# An antibody Fv against an Arm DNA-binding domain

The starting design is an antibody Fv that lies across the helical surface and neighbouring strands of an Arm DNA-binding domain-containing protein from Alistipes.

Target: MKRTTFSVVFFCKKTKLTKKGTAPIYARITTSGRSTEIYTQCRIEPEHWNQRLERCMLRDPVSTQINGILATYRTNILAAYG

Starting design: VH: QVQLVQSGAEVKKPGSSVKVSCKASGGTLNAPIISWVRQAPGQGLEWMGWILSNNGNTNYAQKFQGRVIITADESSNTAYMELNSLKSEDTAVYYCAKLQFKFDFKDPEIDNDLGYIWGQGTMVTVSS VL: DIVLTQTPLSLPVSLGDQASISCRSSQSLVQYDGFTYLHWYLQKPGQSPKLLIYKVSNRASGVPDRFSGSGSGTDFTLKISRVEAEDLGVYFCSQTLYLFRMTFGAGTKLELK

Structure prediction before any mutation:
Amino acid sequence: MKRTTFSVVFFCKKTKLTKKGTAPIYARITTSGRSTEIYTQCRIEPEHWNQRLERCMLRDPVSTQINGILATYRTNILAAYG
Amino acid sequence: QVQLVQSGAEVKKPGSSVKVSCKASGGTLNAPIISWVRQAPGQGLEWMGWILSNNGNTNYAQKFQGRVIITADESSNTAYMELNSLKSEDTAVYYCAKLQFKFDFKDPEIDNDLGYIWGQGTMVTVSS
Amino acid sequence: DIVLTQTPLSLPVSLGDQASISCRSSQSLVQYDGFTYLHWYLQKPGQSPKLLIYKVSNRASGVPDRFSGSGSGTDFTLKISRVEAEDLGVYFCSQTLYLFRMTFGAGTKLELK
Repeated sequence: MKRTTFSVVFFCKKTKLTKKGTAPIYARITTSGRSTEIYTQCRIEPEHWNQRLERCMLRDPVSTQINGILATYRTNILAAYG
Repeated sequence: QVQLVQSGAEVKKPGSSVKVSCKASGGTLNAPIISWVRQAPGQGLEWMGWILSNNGNTNYAQKFQGRVIITADESSNTAYMELNSLKSEDTAVYYCAKLQFKFDFKDPEIDNDLGYIWGQGTMVTVSS
Repeated sequence: DIVLTQTPLSLPVSLGDQASISCRSSQSLVQYDGFTYLHWYLQKPGQSPKLLIYKVSNRASGVPDRFSGSGSGTDFTLKISRVEAEDLGVYFCSQTLYLFRMTFGAGTKLELK
């Protein structure tokens, strides 16, 4: 496909760490040099987040739900752009 | 435009189970989150849980944990809610609701994460 | 779970009246993104709920500007500046603060005197 620049990156925003030790997970959507960040309604301890894989690394039920939610965001963002 | 069409009304005896279906029409069930909400006659709305259609993960309200099973079948575009060990208090209209993400890349300041599409509801009556 | 308490439970009005419905949350609904995840629905007789206001004060598509939402943290208000017959029904506040889990207020029935 020939397109302008487009990317979706999930990241843990460590600058918003709470006293409980969790940080929110955002989707950064960049298109044509402009970007926006969408809060995913998920948060995780940063030490359990793998930025290269853009995933929670724990296998407990909450982490599995979080990874599923992030995959859903990616699918829907890509479909809307497409 | 996607519509959610639910199965018809059911009458059940106490102690039995009910399985309500919710089929996406005019689109796919390939929705991020499908929630189930019920409403007893003359009463408020009560969230039961949700399913992620992409991997089958569920999240149940504490009140229904152990009695509710939410499933989805992507090949038939249908989600299901099964409620076991029915009591008269489970008499209600049961709704499915699909979360639909909307993303507008021309105006990135628009809020892109709200939009439930609701089914028409399924009346389940539990009586002896 | 987060508890939402609505008052009043019944609100008799005459057409043209201003109406005000309150929702109080057992905990703050403010999220790390600075948004507050409190929403309002209207359920007309025989229909499924329909979204009116999302994130405190944003009107959903097609919702008339006579509807307005306000509030902060734990205390929220829905106002209708001039009640019309089509506004009659039950109003629910709802929250979606964490992992898309939902709770609802008990509802406020807007009805003719």

CDR-H2 rests on the helix around target Gln65 and Ile69, while CDR-H3 puts phenylalanines between helix and strands. CDR-L3 meets the loop at target Gln41, and CDR-L1 reaches Lys16 and Tyr39.

All structures and changes in binding here are predicted, not measured. Numbering runs sequentially along each chain rather than following an antibody scheme. Binder residues carry VH or VL; unmarked residues are the target's. Each trial is compared with the parent, the best design so far.

## The light-chain loops and CDR-H3

Does predicted binding drop with VL L99M? No, it climbs, and this variant becomes the parent. VL Leu99 makes a backbone-to-backbone hydrogen bond with Gln41. Methionine keeps it and also packs against Cys42, Gln65, Ile66 and Ile69. Its longer, flexible side chain probably reaches a largely nonpolar patch that leucine misses.

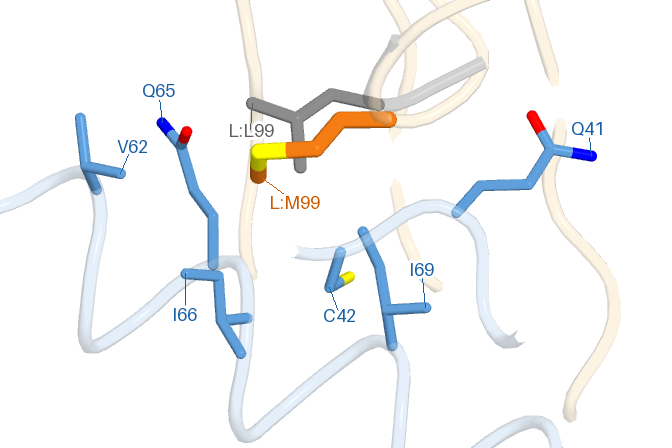
VL L99M near Gln41, Cys42, Ile66 and Ile69, with the old side chain gray, the new one orange and target residues blue. These views use one predicted model apiece and draw its polar contacts as dashes; the text follows the consensus of the predictions, so the two can differ.

Is VH F105L predicted to enhance affinity, reduce it or be neutral? Neutral, so the parent stays. VH Phe105 touches Phe6, Ile29, Ile77, Ala80 and Tyr81, while leucine keeps only Ile29 and Tyr81. A smaller hydrophobic group apparently suffices here.

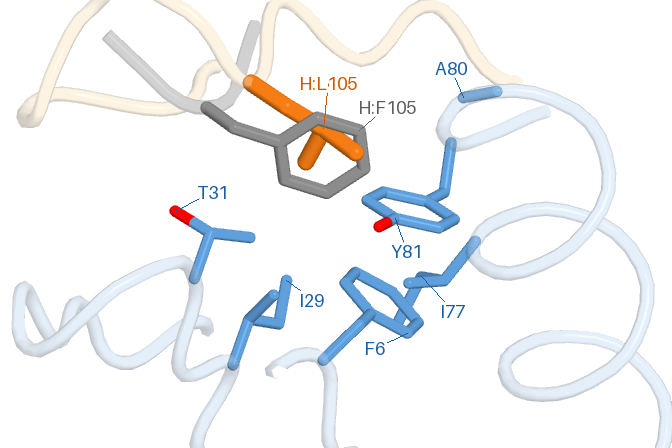
VH F105L beside Phe6, Ile29 and Tyr81.

Where does VL Y32F stand against the parent in predicted binding? Level with it, and the mutation is not kept. Tyrosine hydrogen-bonds to the Lys16 backbone and packs on Lys16, Pro24 and Arg43. Phenylalanine retains that packing, adds Thr18 and Tyr26, and forms hydrogen bonds through its own backbone, so the hydroxyl seems dispensable.

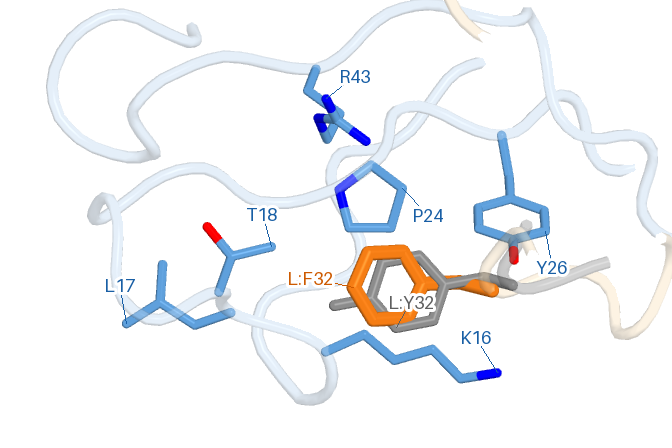
VL Y32F with Lys16, Pro24, Tyr26 and Arg43.

Would VH N59D with VH F105W make the binder better? Probably not; predicted binding looks unchanged, and neither is kept. Aspartate loses the hydrogen bond from VH Asn59 to Gln65. Tryptophan adds Thr31 and a bond to the Ala80 backbone, while VH Phe103 shifts off Asn76 and Ile77. Gains and losses may cancel.

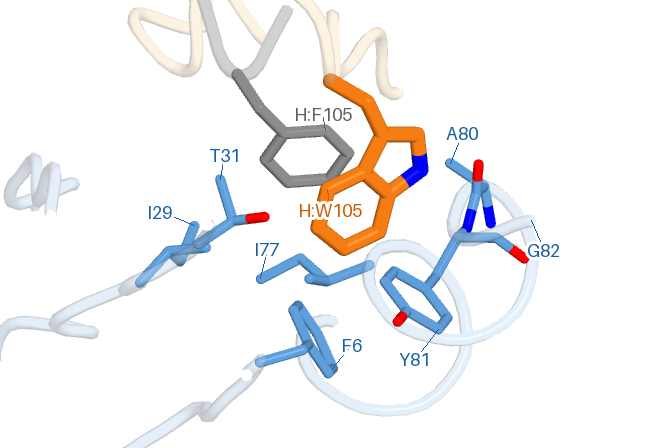
VH F105W among Phe6, Thr31, Ala80 and Tyr81.

## Aromatic side chains along the helix

How does predicted binding shift, if at all, with VH F101Y and VH F105L? Sharply downward, and both are dropped. The variant has no reliable pose. In the parent, VH Phe101 lies against Tyr73 and Asn76. Since VH F105L alone is tolerated, suspicion falls on the added hydroxyl or on the combination.

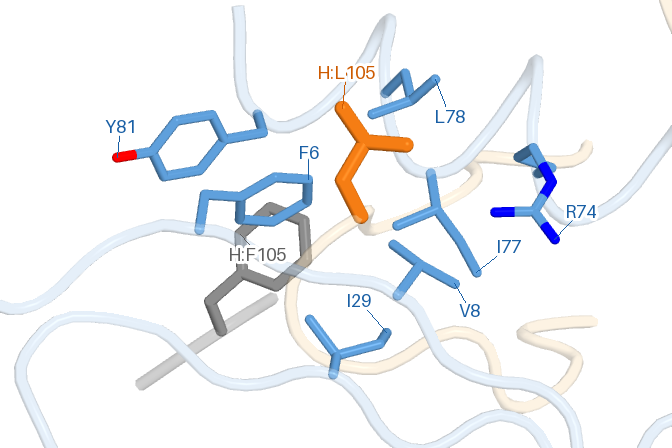
VH F105L, overlaid on the parent's pose, near Phe6, Ile29 and Tyr81.

Does modelled binding drop with VL F100S? Yes, steeply, so the parent stands. VL Phe100 bridges Gln41 in the loop and Ile69 and Tyr73 on the helix. Serine is probably too small and polar to fill that space, and no convincing complex emerges.

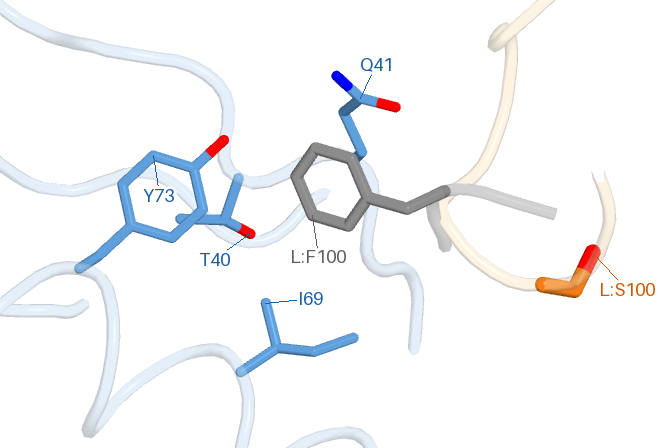
VL F100S, overlaid on the parent's pose, with Gln41, Ile69 and Tyr73.

Is VH F101E expected to strengthen binding, weaken it or be neutral? It is predicted to weaken it greatly and is discarded. No dependable pose is found. Replacing the ring against Tyr73 and Asn76 likely sacrifices packing and puts a charge on an uncharged surface.

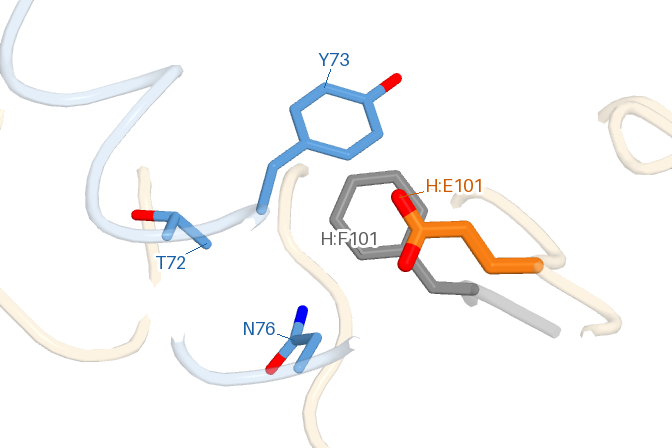
VH F101E beside Thr72, Tyr73 and Asn76.

## Heavy-chain positions at the rim

Where does VH L29S with VH D113N stand in predicted binding? Ahead of the parent, which it replaces. VH position 29 makes no lasting target contact with either side chain, and VH position 113 only grazes Gln41 before and after. The pair removes a hydrophobic group and a negative charge, but the contacts do not explain the gain.

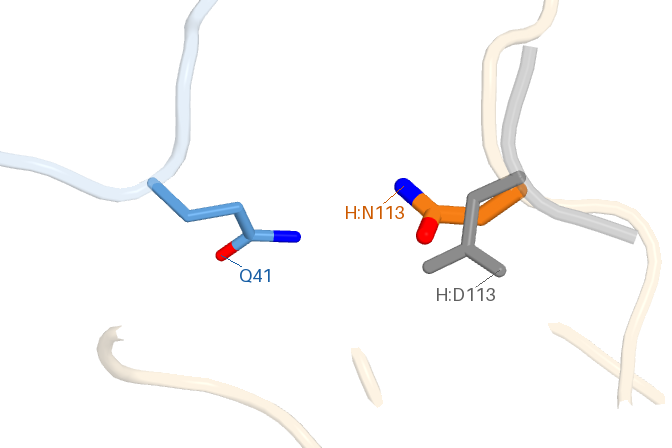
VH D113N near Gln41.

Would VH P32D improve the binder? Probably, yes; predicted binding rises, and it is carried forward. VH Pro32 starts out against Thr72 and Asn76, but in this parent it has no steady contact, and neither does aspartate. Elsewhere, VH Asn55 gains a hydrogen bond to the Gly68 backbone while some CDR-H3 contacts fade. The effect may be indirect, through loop shape.

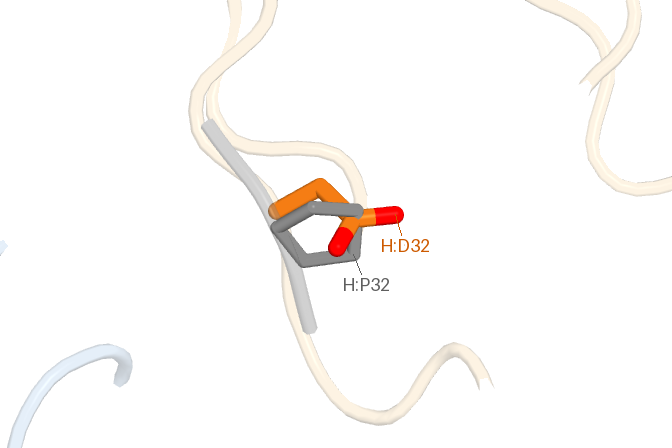
VH P32D, with no target residue close enough to draw.

## CDR-H2 and the hydrophobic centre

How does computed binding shift with VH F101Y alone? Downward, so phenylalanine stays. Here VH Phe101 packs against Thr72, Tyr73 and Asn76, whereas tyrosine holds only Tyr73. The hydroxyl may keep the ring from seating, consistent with the earlier pair containing this mutation.

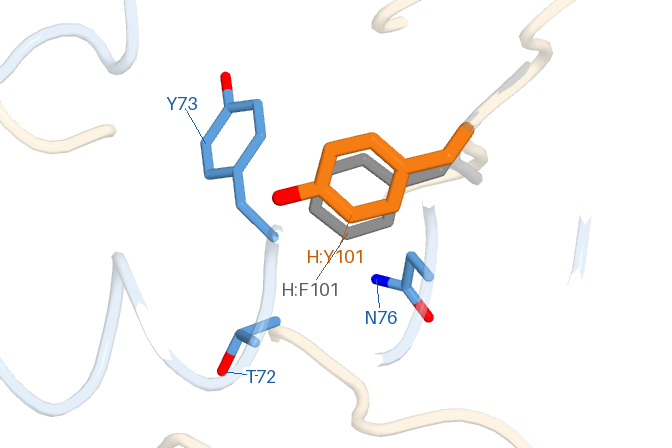
VH F101Y against Thr72, Tyr73 and Asn76.

Does predicted binding fall with VH N54A and VH F103S? Yes, heavily, and neither is kept. The variant finds no trustworthy pose. VH Asn54 only brushes Thr75, but VH Phe103 nestles among Ile38, Tyr73, Asn76 and Ile77. Losing that ring is the likelier cause, though the mutations are not tested separately.

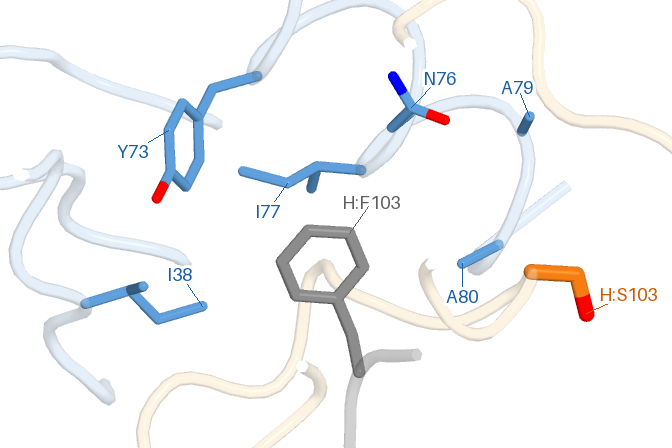
VH F103S, overlaid on the parent's pose, with Ile38, Tyr73 and Ile77.

Is VH N55Q with VL F100N predicted to enhance affinity, reduce it or leave it alone? To reduce it greatly, so the parent remains. Glutamine trades the hydrogen bond to the Gly68 backbone for packing. VL Asn100 hydrogen-bonds to Gln41 but gives up Ile69 and Tyr73. Alongside VL F100S, this suggests that small polar groups cannot replace the ring.

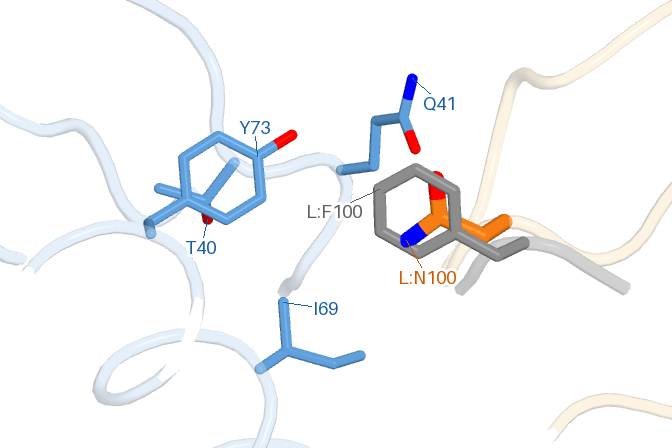
VL F100N among Gln41, Ile69 and Tyr73.

Where does VH L52I with VH P108D stand in modelled binding? Behind the parent, and both are set aside. Isoleucine touches Gly68 and Ile69 as leucine does. Aspartate forms a salt bridge with Arg34, where proline merely skims Thr36 and Glu37, but VH Asn55 loses its bond to Gly68. Altered branching could disturb CDR-H2, though either mutation may be responsible.

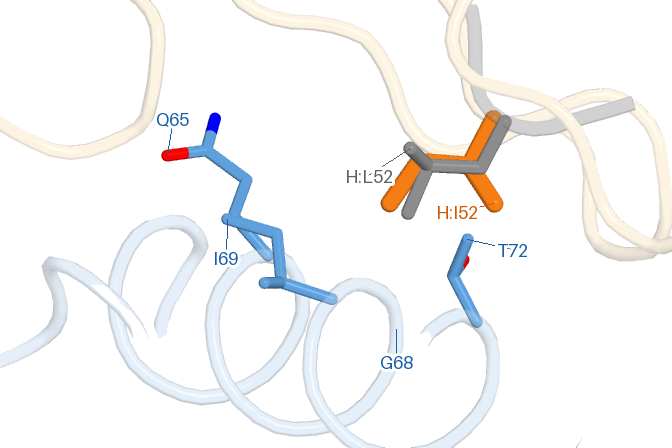
VH L52I beside Gly68 and Ile69.

Would VH N55S with VH F103D make a better binder? Probably not; predicted binding looks far worse, and both are dropped. No credible pose remains. Serine may lose the bond to Gly68, and aspartate brings a charge to the ring's site by Ile38 and Ile77. This again points to VH Phe103 without isolating it.

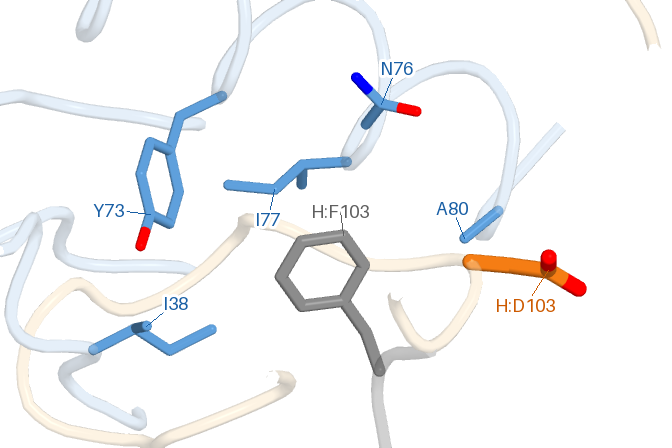
VH F103D, overlaid on the parent's pose, near Ile38, Tyr73 and Ile77.

## Contacts around the centre

How does predicted binding shift with VH N57I and VH P108E? Upward, making this the new parent. Isoleucine packs on Thr64 and Gln65, where asparagine hardly touches the helix. Glutamate replaces proline's glancing contact with a salt bridge to Arg34, and VH Asn112 gains a bond to the Tyr39 backbone. Both mutations plausibly help, but the earlier aspartate variant shows that a bridge to Arg34 guarantees no gain.

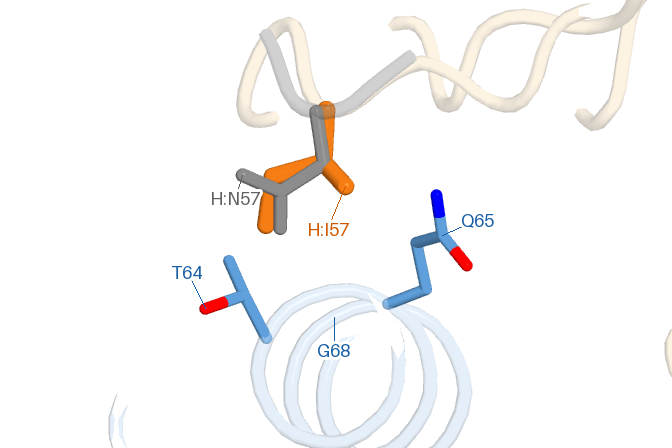
VH N57I beside Thr64, Gln65 and Gly68.

Does predicted binding drop with VL L97F? No, it holds steady, and the parent stays. The backbone hydrogen bond from VL Leu97 to Gln41 gives way to a faint contact, while VH Asn54 gains a bond to Thr75. The ring seems to find nothing useful to pack against.

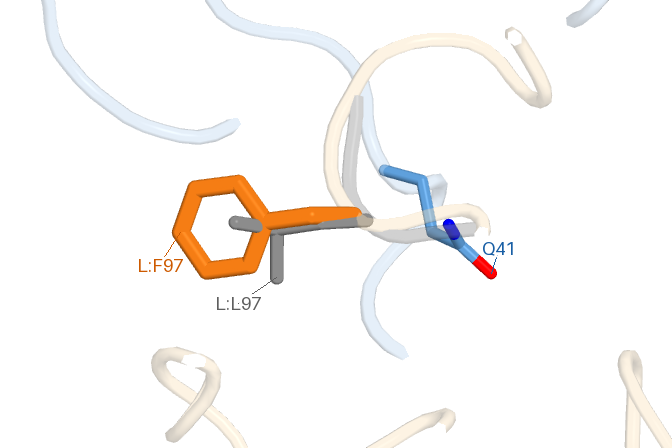
VL L97F near Gln41.

Is VH F101N with VH N112S expected to raise affinity, lower it or be neutral? To lower it greatly, so neither is kept. VH Phe101 packs on Asn76, and VH Asn112 lies against Ile38 and hydrogen-bonds to Tyr73 and the Tyr39 backbone. The variant sits in a different pose, with neither replacement in steady contact. Either loss could unseat CDR-H3.

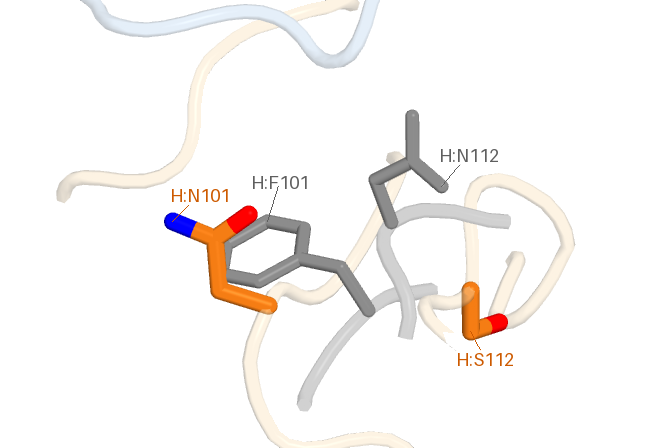
VH N112S and VH F101N, with the parent overlaid on the new pose and no target residue close enough to draw.

## What the target wants

The best design carries VL L99M with VH L29S, P32D, N57I, P108E and D113N. It is predicted to bind far better than the start, with a confidently modelled interface.

Best design: VH: QVQLVQSGAEVKKPGSSVKVSCKASGGTSNADIISWVRQAPGQGLEWMGWILSNNGITNYAQKFQGRVIITADESSNTAYMELNSLKSEDTAVYYCAKLQFKFDFKDEEIDNNLGYIWGQGTMVTVSS VL: DIVLTQTPLSLPVSLGDQASISCRSSQSLVQYDGFTYLHWYLQKPGQSPKLLIYKVSNRASGVPDRFSGSGSGTDFTLKISRVEAEDLGVYFCSQTLYMFRMTFGAGTKLELK

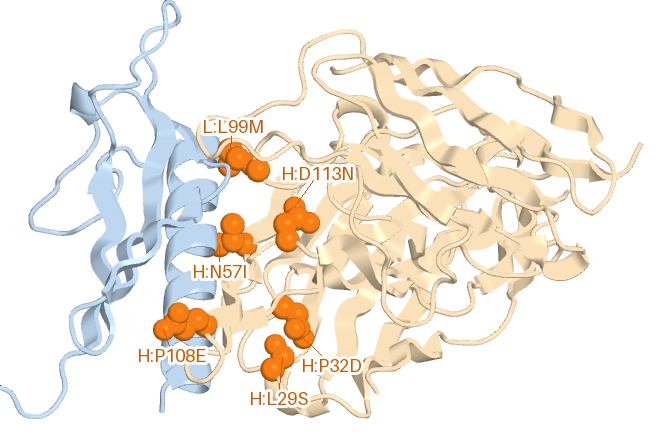
The whole final complex, with the target pale blue, the binder pale orange and side chains that differ from the start as orange spheres.

The predictions favor a hydrophobic centre: phenylalanine at VL 100 against Gln41 and Ile69, at VH 101 against Asn76, and at VH 103 between Ile38 and Ile77, although the evidence for VH 103 comes only from paired mutations. Methionine at VL 99 extends this packing to Cys42 and Ile66. VH 105 is more forgiving, accepting leucine and, in one pair, tryptophan, while either phenylalanine or tyrosine serves at VL 32.

Around that centre, the favored design keeps CDR-L3 backbone bonds to Gln41, VH Trp50 and Leu52 on the helix, and VH Asn112 by Tyr39 and Tyr73. It also pairs a nonpolar VH Ile57 against Thr64 with an acidic VH Glu108 facing Arg34. The predictions argue against polar or charged replacements for the three central phenylalanines, even tyrosine at VH 101, and against trading their packing for new hydrogen bonds.